Nanobody design against a Nudix hydrolase domain-containing protein from Actinomycetes

Target sequence: MTGRTRPGPRAADARPAAVLILFGDGPDGPDVLLLERAAELRSHASQPAFPGGAADATDADRAATALREAAEEVGLDPAGVEVLAVASPLYLQASHYLVTPVLAWWHTPCAVAPVDLAETSFVSRVPLAELADPVNRVMLRYAQGGLLSPAFQVHGMLVWGFTAGILDILLRLGGWERPWNHTAVVDYPPNAPRDERHHR

Starting nanobody, numbered sequentially along the chain: QLQLVESGGGLVQAGGSMRLSCAASGFNRNTLMGWHRQAPGKQRELVAKIFLEFATYDDSVKGRFTISRDNTKNTVYLQMNSLKVEDTAVYYCAAREIGTPSRELYWGQGTQVTVSS

Predicted complex (target, then binder):
Amino acid sequence: MTGRTRPGPRAADARPAAVLILFGDGPDGPDVLLLERAAELRSHASQPAFPGGAADATDADRAATALREAAEEVGLDPAGVEVLAVASPLYLQASHYLVTPVLAWWHTPCAVAPVDLAETSFVSRVPLAELADPVNRVMLRYAQGGLLSPAFQVHGMLVWGFTAGILDILLRLGGWERPWNHTAVVDYPPNAPRDERHHR
Amino acid sequence: QLQLVESGGGLVQAGGSMRLSCAASGFNRNTLMGWHRQAPGKQRELVAKIFLEFATYDDSVKGRFTISRDNTKNTVYLQMNSLKVEDTAVYYCAAREIGTPSRELYWGQGTQVTVSS
């Protein structure tokens, strides 16, 4: 038998990474820190993400990866942050990363802003109440005929994909979720043809 | 008011199993909960902690111990399997509310776990 029987070859050679899910209590109540990447493919469609990135040989663990990346991206001072939990890694096929979500508490907030505008276009503390507000929650159809997935329209951003999936789960687990309309669909990219569903 | 009460400790043979419970009065579902232990002559150490449904374990117990919580009963559990003599300690429930600058933990009074060979 060849090596074809090896379990999970894609996940087995995936590059390790981490994201920081930083909860705080800001001026508009409980919030979470998001940023928008300034990649060369940036369009009017927002690409919001948690702070984070690939593991570095100097990182003691995935929590260290998440905190180091947040410091590099937005100037976060890790001394004001307490790690609450390190979740099981998630395989992100599009980028071939094995991403560890790191949940943390921002007990001593500091000023944050993009450190390098070539990398990060802006950073925002997004109130959980806005994420939970049913008028801000939609189902997103990615490309023509794509699958529907939960998304958020907040702070002028369209939050979708991996980031929205994590936020969706966290709202439910934390007891913050309110009933919302799962039949409200937004196409991505914007201005795509109307929904071709024929049932009503 | 805020109160942590451990139960379930006792004597067990090596290789056996035991389940600890911690009744956590006055805490909400967004509280960081955990189990610590202190062996004779040693410092108290984290065994496991749970925030929401996400658990973290000390390497010495990973794969053998499982922390869980039941928010409807305000109770946190520690299921201990494949127990070793080295697991002998007083086990303490700990809690801290998230949402304040304070990092102080609330502690239970502890429950003795003794693993005999």
């Amino acid at each position: 038998m060849t090596g074809r029987t090896r379990p999970g070859p894609r996940a087995a050679d995936a590059r390790p990474a981490a994201v920081l899910i930083l909860f705080g209590d800001g001026p508009d109540g409980p919030d979470v820190l998001l940023l928008e990447r300034a990649a060369e493919l940036r369009s009017h469609a927002s690409q919001p993400a948690f702070p984070g990135g690939a593991a570095d040989a100097t990182d003691a663990d995935r929590a260290a990866t998440a905190l180091r990346e947040a410091a590099e991206e937005v100037g976060l001072d890790p001394a004001g942050v307490e790690v609450l939990a390190v979740a099981s890694p998630l395989y992100l096929q599009a980028s071939h990363y094995l991403v560890t979500p790191v949940l943390a508490w921002w007990h001593t907030p500091c000023a944050v802003a993009p450190v390098d505008l070539a990398e990060t276009s802006f950073v925002s503390r997004v109130p959980l109440a806005e994420l939970a507000d049913p008028v801000n929650r939609v189902m997103l159809r990615y490309a023509q005929g794509g699958l529907l997935s939960p998304a958020f329209q907040v702070h002028g951003m369209l939050v979708w994909g991996f980031t929205a999936g994590i936020l969706d789960i966290l709202l439910r687990l934390g007891g913050w979720e309110r009933p919302w309309n799962h039949t409200a669909v937004v196409d991505y990219p914007p201005n795509a043809p109307r929904d071709e569903r024929h049932h009503r | 008011q805020l109160q942590l009460v451990e139960s379930g400790g006792g004597l067990v043979q090596a290789g056996g199993s035991m389940r600890l419970s911690c009744a956590a009065s006055g805490f909400n579902r967004n509280t960081l909960m955990g189990w610590h232990r202190q062996a004779p002559g040693k410092q108290r150490e984290l065994v496991a902690k749970i925030f929401l449904e996400f658990a973290t374990y000390d390497d010495s117990v990973k794969g053998r111990f499982t922390i869980s919580r039941d928010n409807t009963k305000n109770t946190v559990y520690l299921q201990m399997n494949s127990l070793k003599v080295e697991d002998t300690a007083v086990y303490y429930c700990a809690a801290r509310e998230i949402g304040t600058p304070s990092r102080e933990l609330y502690w239970g009074q502890g429950t003795q776990v003794t693993v005999s060979s």

Every structure and binding outcome described here was computed, and none was measured.

1. The first round made F51V and R96N in the nanobody. F51, in CDR2, had packed against target F23, L84 and L103, while R96, in CDR3, formed a salt bridge with target E82. Predicted affinity fell sharply, and the starting design remained the parent sequence. The variant could not be placed reliably on the target. Valine probably underfilled the hydrophobic patch and asparagine lacked the charge to pair with E82, but their effects could not be separated.

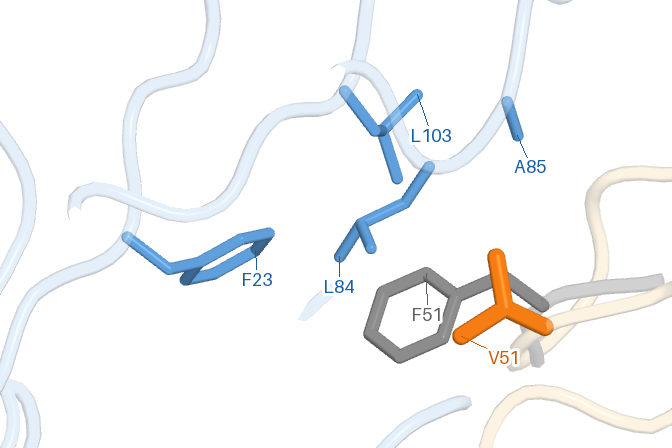
F51V laid onto the parent pose near target F23, L84 and L103, with the old side chain gray, the new one orange and target residues blue. In every panel, a dashed line is a polar contact in that particular model; some don't hold up in repeat predictions, and the text doesn't count them.

2. R96Y was paired with T100M, replacing the partner of target E82 and a CDR3 threonine that only grazed target W105. Computed against the parent sequence, the result was strongly negative for binding. No dependable pose emerged. Since T100 had made so little contact, the missing salt bridge was the likelier cause.

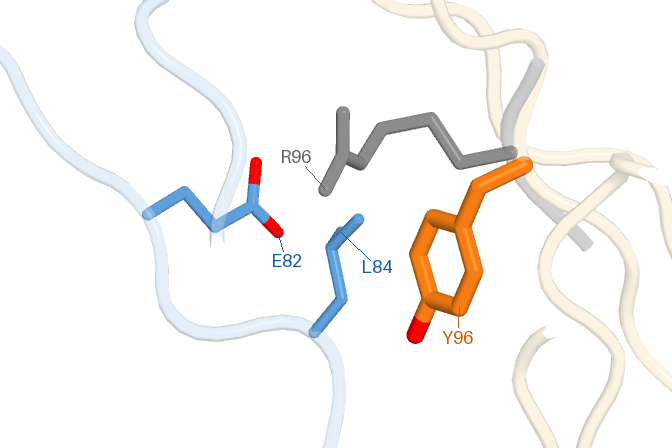
R96Y beside target E82 and L84.

3. T56Y and R96H changed a CDR2 threonine that hydrogen-bonded to the backbone of target V86, and the arginine paired with target E82. The variant showed poorer predicted binding and was dropped. Y56 lay against target V83 and V86 without the hydrogen bond, and H96 scarcely reached E82. Binder K49 picked up a salt bridge to E82 and binder A55 a backbone hydrogen bond to V86, which may have compensated in part.

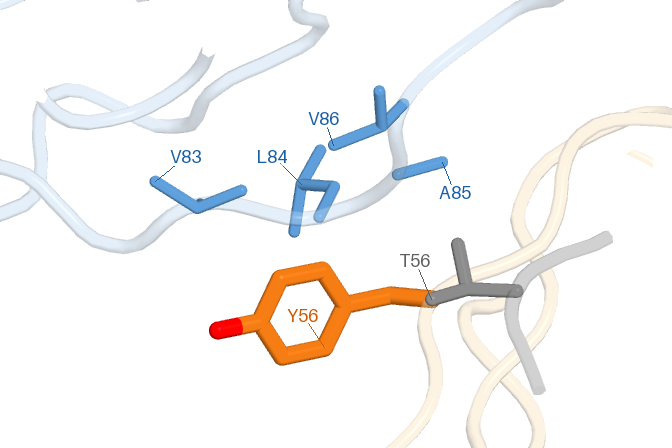
T56Y along target V83, L84, A85 and V86.

4. F54I came with R103N. In CDR2, F54 had touched target A87, L103, L170 and L173; in CDR3, R103 had rested on target H107. Predicted affinity stayed about level with that of the parent sequence, and neither mutation was adopted. I54 contacted target A85, A87 and L103 but no longer the helix, and N103 made only marginal contact. Neither original side chain appeared essential in this setting.

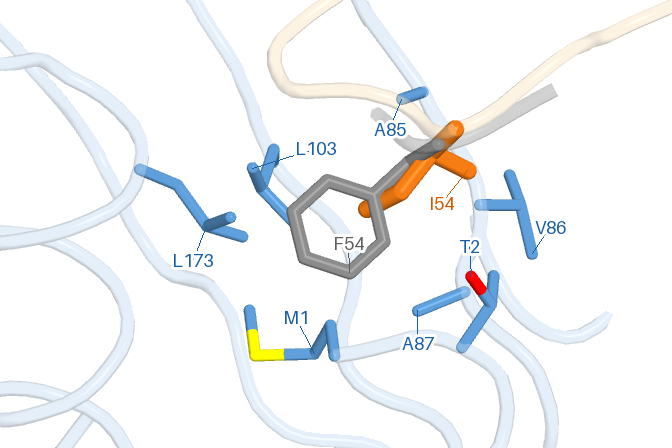
F54I among target A85, A87, L103 and L173.

5. L32Y altered a CDR1 leucine that just brushed target E82 and L84, and T56N altered the threonine bonded to the backbone of target V86. The binder carrying both outperformed the parent sequence in predicted binding and replaced it. Y32 and the binder's K49 now packed against L84, while N56 kept the V86 hydrogen bond and added contact with target A85. Fuller coverage of this strand plausibly helped, though neither mutation could be credited alone.

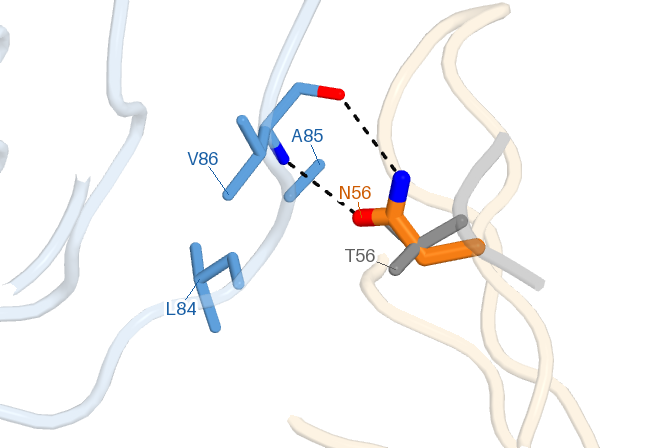
T56N next to target L84, A85 and V86.

6. F51I and N56G replaced the ring seated on target F23, L84 and L103 and the asparagine that engaged target A85 and V86. Binding was expected to be far weaker than that of the parent sequence, which was retained. No convincing bound arrangement was found. As in round 1, a smaller branched side chain may have been a poor substitute for F51, and glycine also removed the amide at position 56.

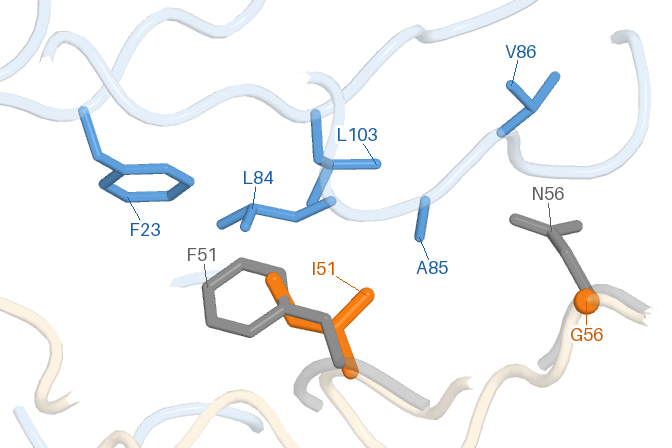
F51I and N56G laid onto the parent pose, with target F23, L84, A85, V86 and L103.

7. R29K was combined with G99E. R29, in CDR1, had hydrogen-bonded to the backbone of target R172 and L173 and touched G175; G99, in CDR3, lay just within reach of target D25, P30 and W105. Modelled affinity went steeply down, and the pose became uncertain. Lysine may have matched the carbonyls at the helix end less well than arginine, and glutamate may have been repelled by D25.

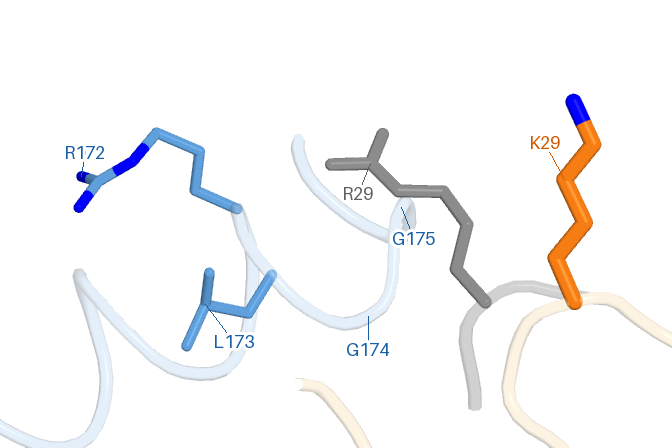
R29K at target R172, L173, G174 and G175.

8. N30I and G99F changed a CDR1 asparagine that hydrogen-bonded to the backbone of target G174 and touched W176, and the glycine near target D25, P30 and W105. The computed comparison with the parent sequence was heavily negative for binding, so the pair was discarded. F99 packed against target F23, P30, W105 and W176, but I30 held no steady contact, and binder L52 came off target L173. Losses around the helix end seemed to outweigh the added packing.

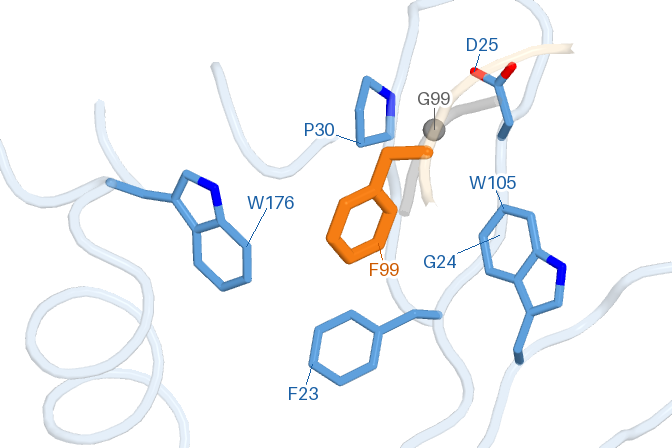
G99F among target F23, P30, W105 and W176.

9. R29F and T100G replaced the arginine bonded to the backbone of target R172 and L173 and the threonine that skimmed target D25 and W105. This variant showed much poorer modelled binding than the parent sequence. F29 lay against target G174 and G175, while G100 stayed at the margin. A phenyl ring cannot supply arginine's hydrogen bonds, which offered one possible explanation.

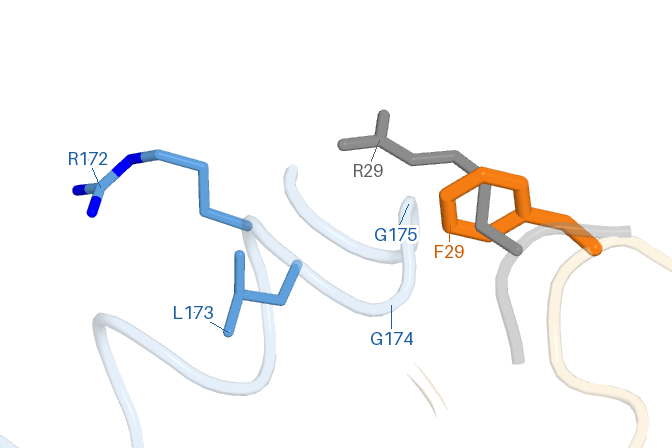
R29F near target R172, L173, G174 and G175.

10. R96H and R103N removed two CDR3 arginines. The first had paired with target E82 and leaned on W105; the second had lightly touched target H107 and T108. Predicted affinity was greatly diminished versus the parent sequence, with no trustworthy pose. R103N had been tolerated in round 4, so suspicion fell on histidine, which is shorter than arginine and mostly uncharged at neutral pH.

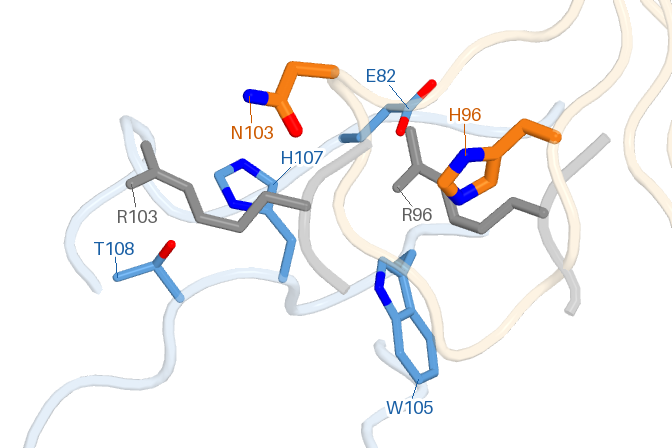
R96H and R103N with target E82, W105, H107 and T108.

11. E53W and F54M changed neighbours in CDR2. Both had contacted target L173, and F54 also reached target A87 and L103. In the predictions, this binder fell far short of the parent sequence. Its position on the target was unresolved, leaving no contacts to explain the loss. Position 54 had earlier accepted isoleucine, so the bulk of W53 was a reasonable suspect, although methionine could not be excluded.

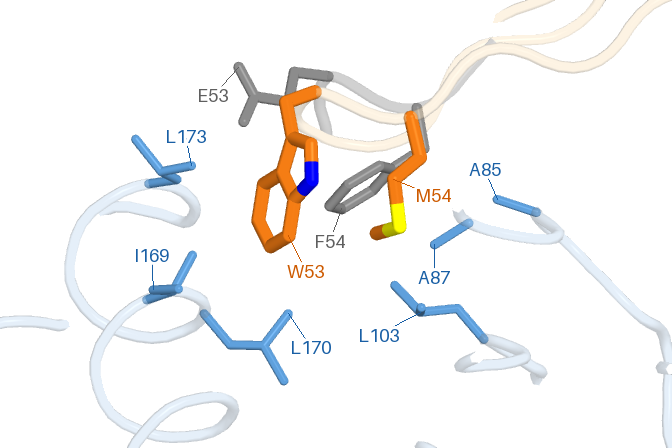
E53W and F54M near target A87, L103, L170 and L173.

12. N30T was tried with G99F, changing the asparagine that engaged target G174 and W176 and the glycine that lay close to target D25, P30 and W105. Binding was expected to be stronger than that of the parent sequence, and both mutations were carried forward. T30 kept contact with W176 without the G174 hydrogen bond, and F99 settled against target F23, G24, P30, W105 and W176. Binder K49 also bonded to the backbone of target L84, and binder R103 paired with target E82. Only position 30 distinguished this variant from that of round 8, so threonine was favored over isoleucine alongside F99. Its smaller, polar side chain probably fitted the helix end better, letting the new aromatic packing count.

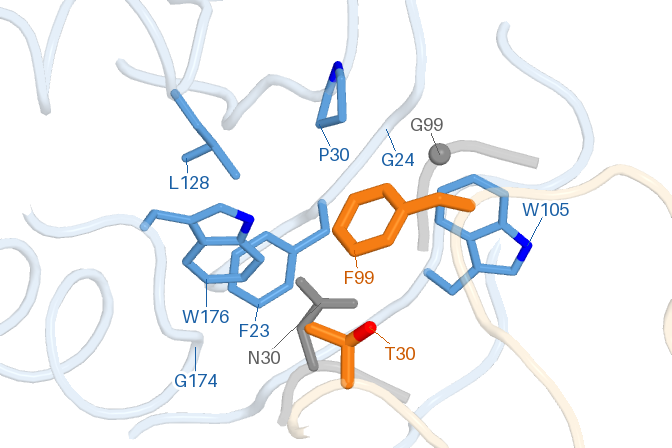
N30T and G99F with target F23, G24, P30, W105, G174 and W176.

13. M33V and T100G changed a CDR1 methionine with no lasting target contact and a threonine that grazed target W105. Predicted affinity went up, and this variant became the parent sequence. V33 also stayed clear of the target, but the G100 backbone hydrogen-bonded to target D25. Binder I98 gained a backbone hydrogen bond to W105, binder F99 traded W105 for D25, and the new K49 and R103 bonds from round 12 disappeared. Glycine may have let CDR3 settle more closely. T100G had also been in the losing pair of round 9, however, so any benefit could have depended on F99, R29 or V33.

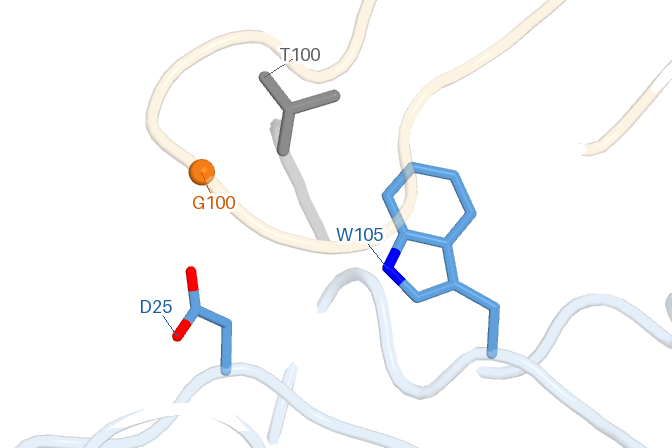
T100G beside target D25 and W105.

14. R29H and R96V replaced one arginine now lying against target G174 and G175 and another engaging target E82 and W105. Relative to the parent sequence, the computed effect on binding was strongly negative. H29 preserved the glycine contacts, whereas V96 had no steady hold on the target. Binder I98 lost its bond to W105, and binder F99 left target G24 and D25, suggesting that R96 helped position CDR3 as well as supplying charge.

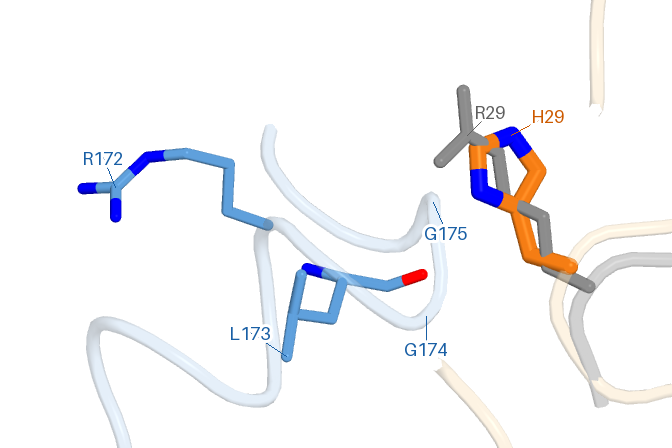
R29H alongside target R172, L173, G174 and G175.

15. N56R and G100P altered two hydrogen-bonding residues, one linked to the backbone of target V86 and the other to target D25. The variant showed far poorer predicted binding and was set aside. R56 rested on target V83 and V86 without the bond, and P100 lost contact, although binder P101 reached D25. Proline lacks a backbone NH and restricts the loop, while arginine was probably too long to bond as N56 had. New hydrogen bonds from binder R29 and Y32 apparently did not compensate.

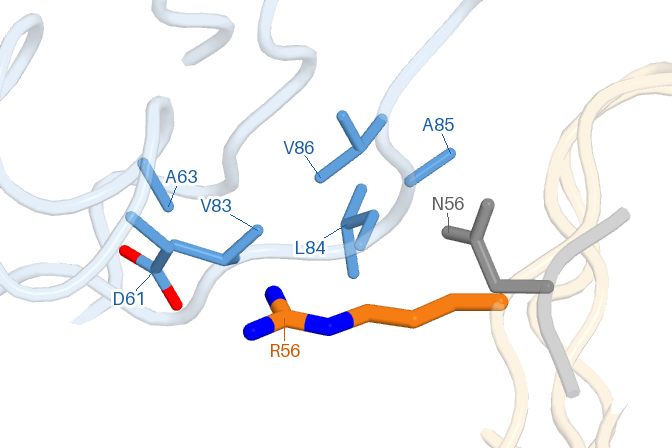
N56R over target V83, L84, A85 and V86.

16. R96Y and R103L replaced two arginines that touched target W105, with R96 also bridging to target E82. Modelled affinity was much reduced from that of the parent sequence. Both new residues still packed against W105, and Y96 added target L84. Hydrophobic contact therefore seemed unable to stand in for the charge pair.

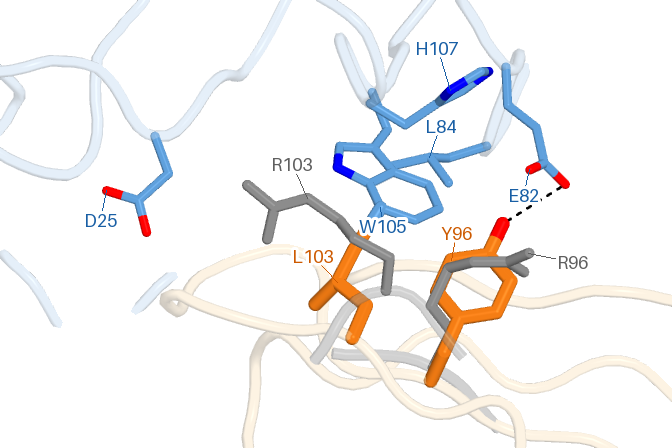
R96Y and R103L around target E82, L84, W105 and H107.

17. N56D and R103G changed the asparagine that packed along target A85 and V86 and bonded to the V86 backbone, and the arginine resting on target W105. Expected binding was far weaker than that of the parent sequence. D56 and G103 kept only faint contact, and binder L52 and F99 lost target L173 and D25, respectively. Aspartate resembles asparagine in shape, but its charged side chain cannot donate a hydrogen bond. That probably mattered here, though R103G may have contributed.

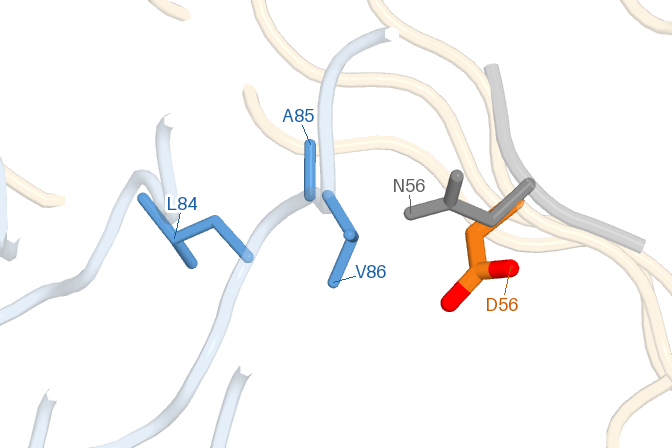
N56D against target L84, A85 and V86.

The best design came from round 13. It carried N30T, L32Y, M33V, T56N, G99F and T100G, had a confidently modelled interface, and was predicted to bind far better than the starting nanobody.

Final sequence: QLQLVESGGGLVQAGGSMRLSCAASGFNRTTYVGWHRQAPGKQRELVAKIFLEFANYDDSVKGRFTISRDNTKNTVYLQMNSLKVEDTAVYYCAAREIFGPSRELYWGQGTQVTVSS

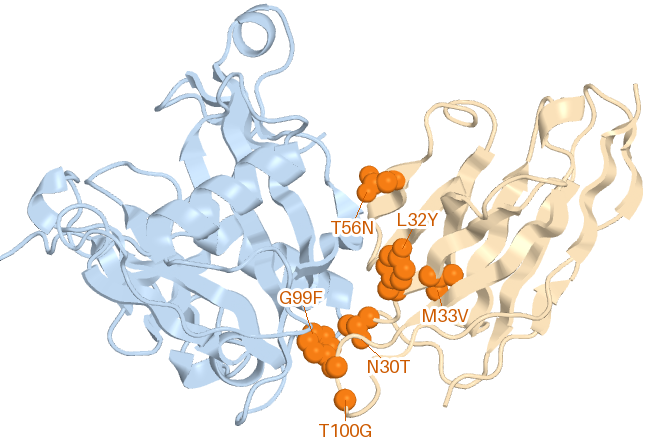
The final complex, with the target pale blue, the binder pale orange and side chains that differ from the start as orange spheres.

The predictions favored a binder that covered the target's hydrophobic surface while keeping specific polar links. Binder F51 supplied an aromatic ring for target F23, L84 and L103, supported by Y32 and I98 around L84, and binder F99 supplied another for target F23, P30 and W176. The preferred polar groups were arginine at binder position 96 for target E82, and a small neutral hydrogen-bond donor at 56 for the backbone of target V86. The best model also used binder K49 to bond to the backbone of target V83 and a flexible G100 to reach target D25. At the target's helix end, the favored binder combination was R29 with a small polar residue at 30.

Binder positions 54 and 103 tolerated one paired change. Every variant that replaced R96, F51 or R29 was predicted to bind worse, although each carried a second mutation. With the same caution, the predictions argued against tyrosine, arginine, aspartate or glycine at 56, tryptophan at 53, glutamate at 99 and proline at 100. The most direct comparison argued against isoleucine at 30 when F99 was present.